# Side-chain changes in a minibinder against phosphinothricin acetyltransferase

The target was a bacterial phosphinothricin acetyltransferase.

Target sequence: MHIRPVHISDAQAICDIYNHYVINTAISFEQHPVTAEDMARRITEISSQYPWLVAETDTGVVGYAYATGWRGRPAYRHTVESTIYLRADTLRGGIGKPLYTALLDELRARQFHAVVGCIALPNPASVAFHERCGFRKVAHFSEVGRKFEQWLDAGFWEVRL

Starting binder sequence: VIAPSGRLSKAEKKRMRKGSLRYIRVLAKQAGLSLSDETVAEIRREARRILAANDDAEVAFALLDRFNRRLMRRLKRAAQ

All structures and binding effects described here were computed, not measured.

## Helix 3 and the N-terminal loop

The first variant, A62G in binder helix 3, was predicted to strengthen binding relative to the starting design. Alanine and glycine both only grazed target A88 and D89. Elsewhere, binder D65 gained a hydrogen bond to the target A88 backbone, and binder V1 and L27 came against target Y85 and D16, respectively. Removing the methyl group may have let the binder settle differently. The change was carried forward.

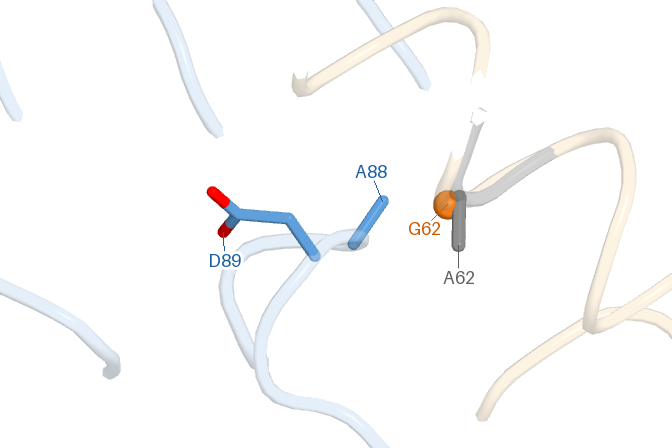
Binder change A62G near target A88 and D89, with the old side chain in gray, the new one in orange and target residues in blue. Only one of the repeated predictions is pictured each time, with dashes for its possible hydrogen bonds; the text follows the consensus of the predictions, so the two can differ.

Combining I2L in the binder's N-terminal loop with F61A in helix 3 was strongly disfavored by the calculation. I2 had rested against target L86, S126 and F129, while F61 had contacted target H20, Y21, N24, T25 and A88. The variant could not be placed reliably on the target. Loss of the aromatic ring was a plausible cause, although the two changes were not separated.

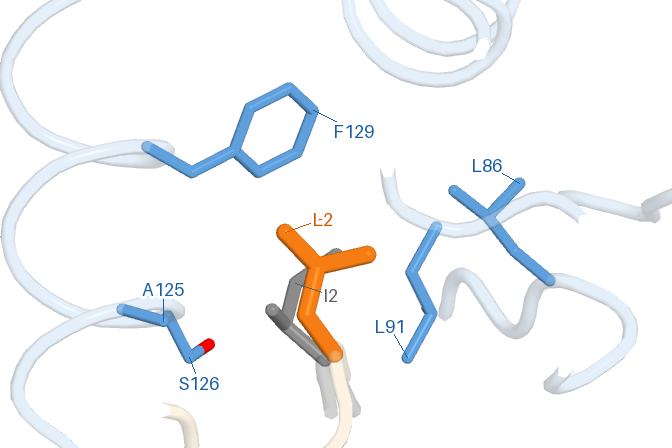
Binder change I2L with target L86, L91, A125, S126 and F129.

D65S, in binder helix 3, was predicted to be neutral and was not kept. Serine still touched target A88 but gave up the hydrogen bond to its backbone and the contact with target H20. It also removed a negative charge from beside target D89, which may have offset those losses.

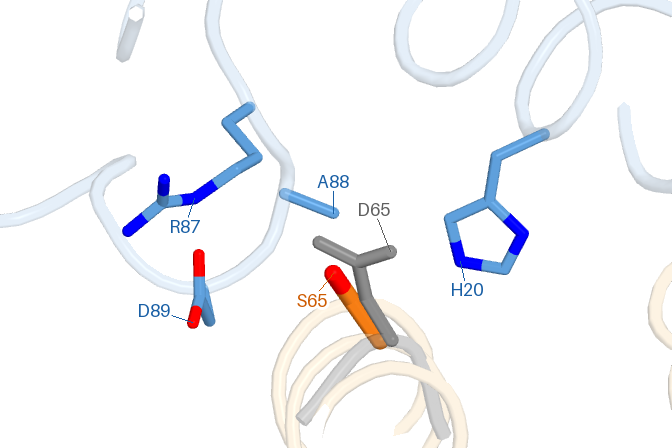
Binder change D65S with target H20, R87, A88 and D89.

Together, the binder loop changes I2V and S5N and the helix 3 change E58D were predicted to weaken binding. The smaller V2 lost target L86, retained target S126 and F129, and formed a backbone hydrogen bond to target N123. N5 settled against target A125. D58 preserved the salt bridge with target R92 but no longer packed against it or target L91, and binder L27 lost contact with target D16. Reduced packing may have outweighed the gains, but no single change could be blamed.

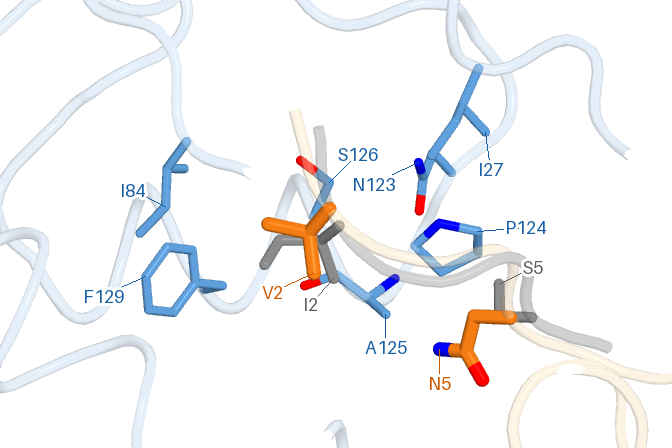
Binder changes I2V and S5N with target I27, I84, N123 to S126 and F129.

## Helix 1 and the preceding loop

The calculation disfavored M16S in binder helix 1. Neither side chain did more than brush target N24, yet binder F61 lost its backbone hydrogen bond to target H20 and its packing against target H20 and Y21. Binder A3 and S5 gained contacts with target Y21 and A125, respectively. Methionine may have helped to position the helices in a way that small, polar serine could not.

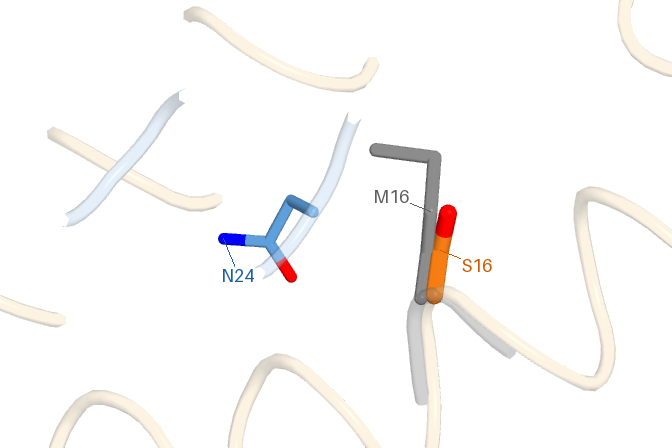
Binder change M16S beside target N24.

S9T, in the binder loop, left predicted binding essentially unchanged and was not retained. Neither residue made lasting contact with the target, so the extra methyl group presumably had little to act on.

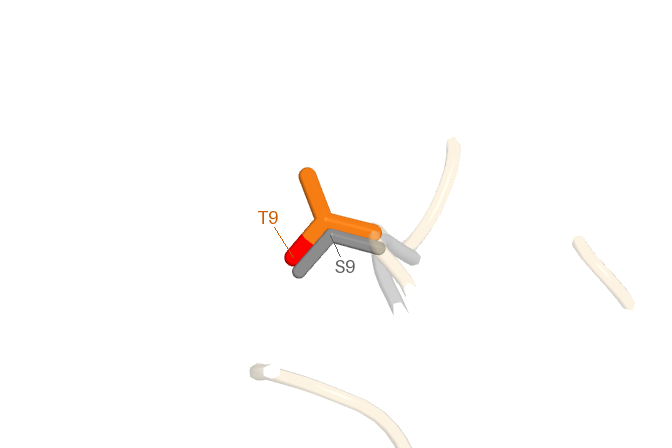
Binder change S9T, with no target residue near enough to be drawn.

R15F in binder helix 1 was predicted to be highly deleterious. Arginine had lain against target F148, whereas the variant yielded no dependable model of the complex. A guanidinium group can interact well with an aromatic ring while remaining partly solvated, and phenylalanine may have been unable to fill that role.

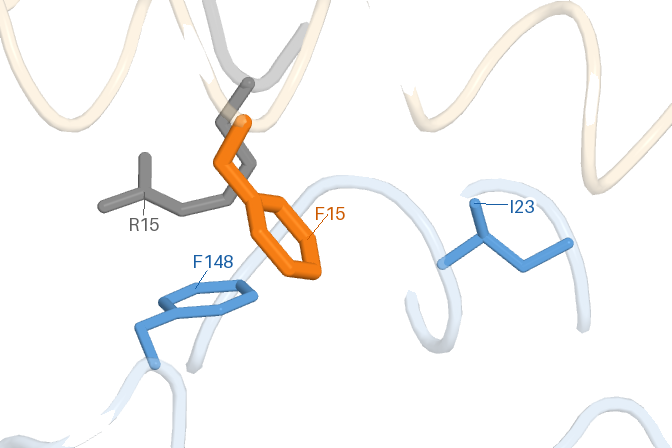
Binder change R15F with target I23 and F148.

## Helix 3 beside target H20 and A88

The binder change D65K was predicted to weaken binding greatly. Aspartate had contacted target H20 and A88 and hydrogen-bonded to the A88 backbone; with lysine, no reliable bound arrangement emerged. Although a positive charge might have been expected to suit target D89, the longer side chain may have crowded the site or been repelled by target R87.

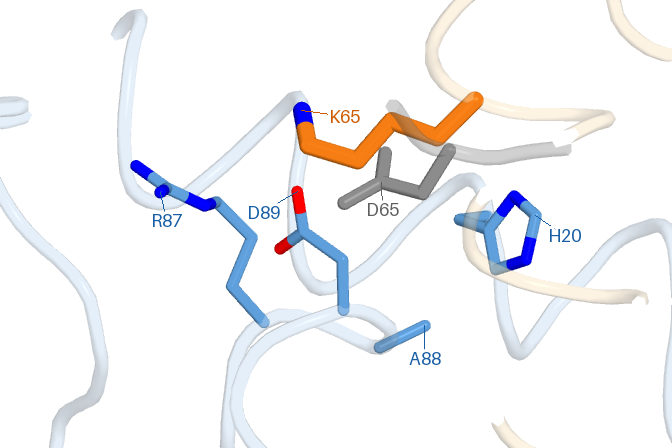
Binder change D65K with target H20, R87, A88 and D89.

F61Y, one turn away on the same binder helix, was disfavored by the calculation. Tyrosine still reached target H20 and T25, but lost target Y21, N24 and A88 and the backbone hydrogen bond to H20. Binder D65 also lost its contact with target H20 and its hydrogen bond to target A88. New contacts by binder I2 and A3 did not compensate, suggesting that this site accommodated the added hydroxyl poorly.

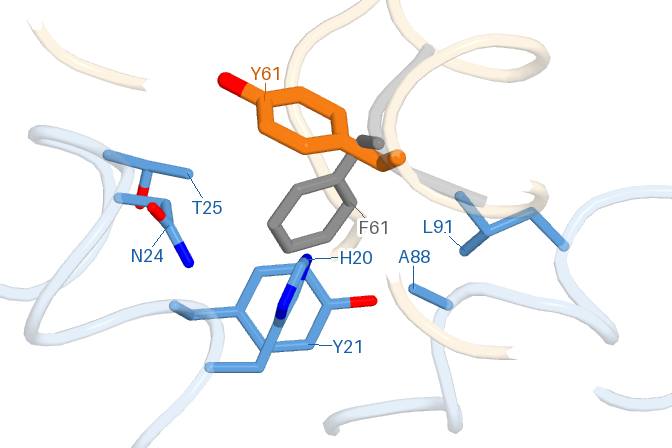
Binder change F61Y with target H20, Y21, N24, T25, A88 and L91.

## Helix 1 near target D16 and P33, and accompanying sites

The pair L27R and Q30R in binder helix 1 was predicted to be beneficial. Leucine had merely rested against target D16, whereas arginine kept that contact and added a salt bridge, a natural match for a carboxylate. R30 exchanged glutamine's hydrogen bond to target Q12 for one to the target V34 backbone and also touched target T35. Binder D65 lost its hydrogen bond to target A88. Both changes joined A62G in the best design so far.

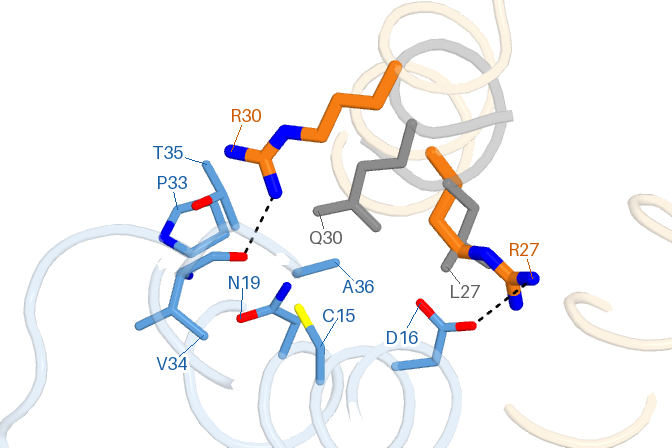
Binder changes L27R and Q30R with target C15, D16, N19 and P33 to A36.

A variant carrying I2L in the binder loop, R22L in helix 1 and F61V in helix 3 was predicted to be deleterious. Position 2 traded a backbone hydrogen bond to target Y21 for packing against target L86, S126 and F129, while position 22 stayed against target I23. V61 retained only target H20 among phenylalanine's partners, and binder R30 lost target T35. The diminished packing may have outweighed new contacts by binder V1 and S5, though the changes were not tested separately.

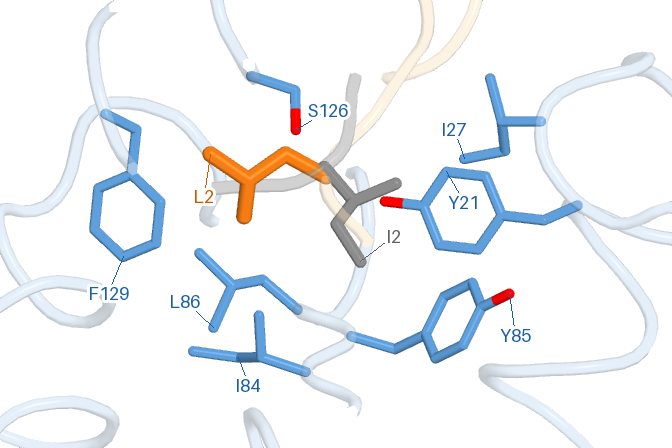
Binder change I2L with target Y21, I27, I84 to L86, S126 and F129.

The binder reversion R30Q was favored by the calculation and was carried forward. Glutamine relinquished target V34 and T35 and recovered its hydrogen bond to target Q12. The best design so far now differed from the first variant only by L27R, which tied the earlier pair's predicted benefit to R27, probably through its salt bridge.

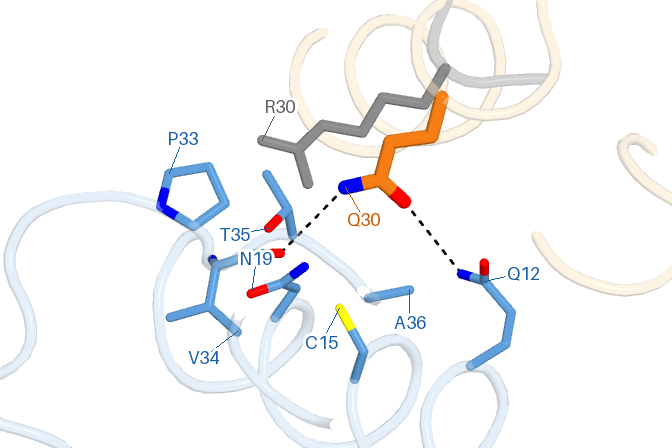
Binder change R30Q with target Q12, C15, N19 and P33 to A36.

V26F in binder helix 1 had no clear effect on predicted binding and was set aside. Valine had touched target P33, and the larger ring extended onto target V34 and T35. Binder P4 and R27 also gained contacts, but the hydrogen bonds from binder Q30 to target Q12 and from binder D65 to the target D89 backbone disappeared. The gains and losses may have cancelled.

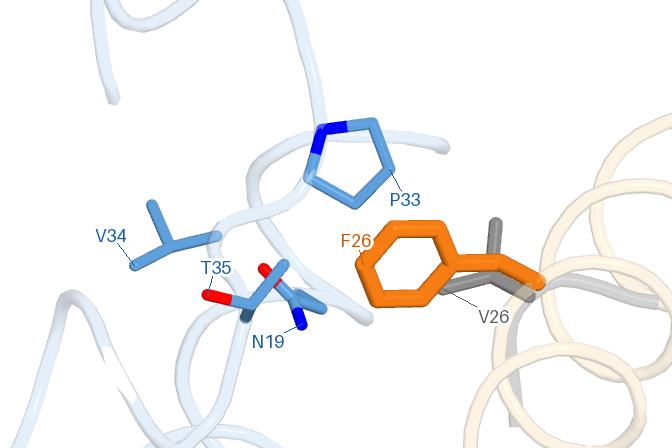
Binder change V26F with target N19, P33, V34 and T35.

## Both helical faces and the patch around target L91

The calculation strongly disfavored Y23N and R27A in binder helix 1 combined with D65H in helix 3. Tyrosine had hydrogen-bonded to the target D16 backbone and lain across target N19, H20 and I23. Asparagine packed only against I23, although it hydrogen-bonded to target N24 and the N19 backbone. A27 lost the salt bridge with target D16, while H65 gained contact with target R87 but lost hydrogen bonds to the target A88 and D89 backbones. Disengagement from D16 may have contributed, but no change was isolated.

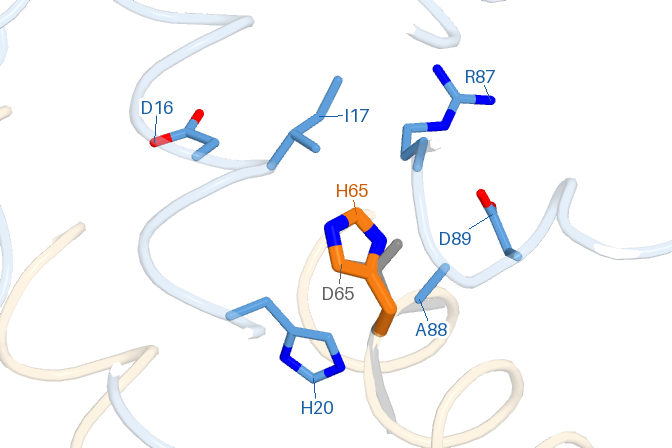
Binder change D65H with target D16, I17, H20 and R87 to D89.

A3L in the binder loop was predicted to weaken binding. Leucine contacted target L91 just as alanine had, and binder R69 gained a salt bridge with target D89. These contacts did not explain the outcome.

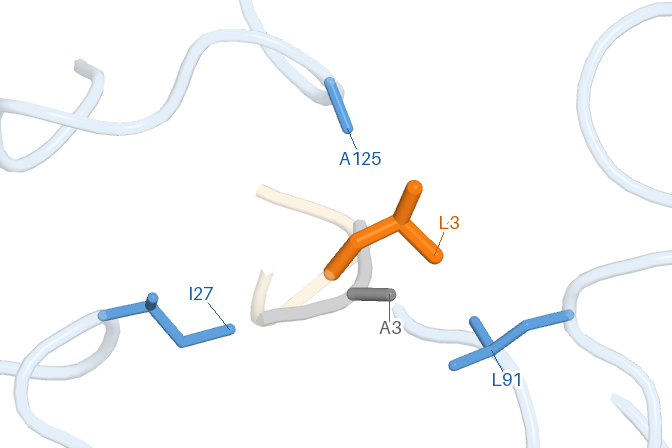
Binder change A3L with target I27, L91 and A125.

For E58A in binder helix 3, the predicted effect was neutral, and the change was not adopted. Glutamate had packed against target L91 and R92 and formed a salt bridge with R92, which alanine scarcely reached. The ion pair may have offered little net benefit, as is common when water competes for the charges.

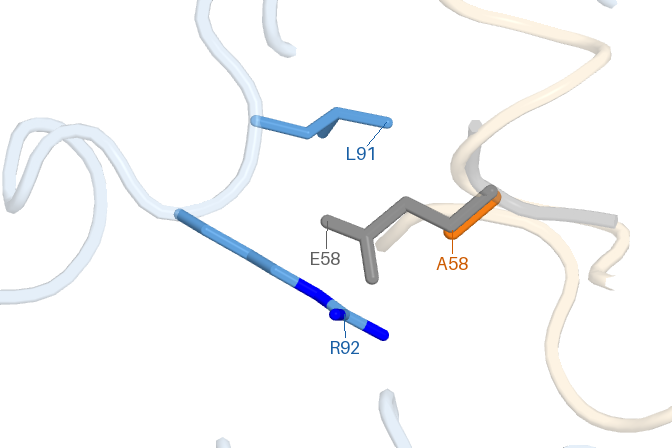
Binder change E58A with target L91 and R92.

V26F in binder helix 1, together with G62A and N68H in helix 3, was predicted to strengthen binding. F26 again spread from target P33 onto V34 and T35. Before and after, position 62 only skimmed target A88 and D89, and position 68 target H20. Binder Q30 moved from target Q12 to T35, and binder R69 formed a salt bridge with target D89 as binder D65 lost its hydrogen bond to that residue's backbone. V26F alone had been predicted to be neutral, G62A undid a previously favored change, and N68H was never tested alone, so the benefit could be assigned only to the combination. All three were kept.

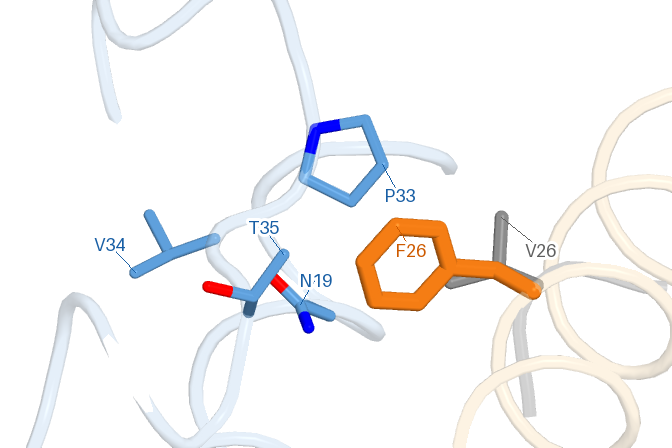
Binder change V26F with target N19 and P33 to T35.

## The interface as a whole

This last variant was the best overall and was strongly favored by the calculation over the starting design, from which it differed by V26F, L27R and N68H.

Final binder sequence: VIAPSGRLSKAEKKRMRKGSLRYIRFRAKQAGLSLSDETVAEIRREARRILAANDDAEVAFALLDRFHRRLMRRLKRAAQ

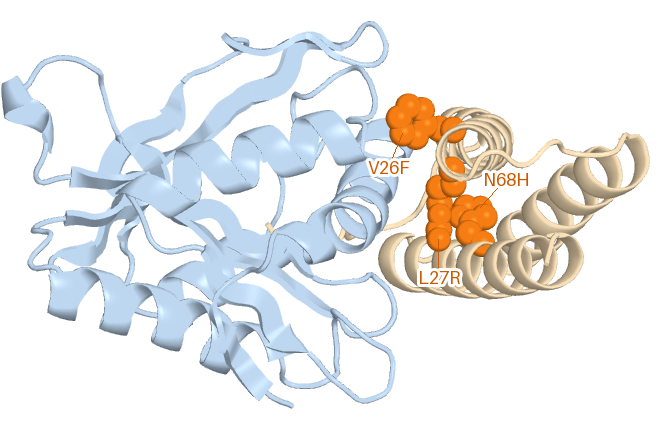
The final complex, with the target in pale blue, the binder in pale orange and the side chains changed by V26F, L27R and N68H as orange spheres.

The predictions favored a binder that covered the target surface around H20 with aromatic side chains: phenylalanine at binder position 61 and, on less direct evidence, tyrosine at 23. They also favored arginine at 27 against target D16, arginine at 15 against target F148, glutamine over arginine at 30, and methionine over serine at 16. Phenylalanine at 26, against target P33 to T35, was favored only in combination. In the binder loop, alanine was preferred to leucine at 3, and every variant replacing I2 was disfavored, although each carried other changes.

Binder position 65 accepted aspartate or serine, and the salt bridge at 58 appeared dispensable. The predictions argued most clearly against lysine at 65, phenylalanine at 15 and tyrosine at 61, and against combinations that shrank the aromatic side chain at 23 or 61.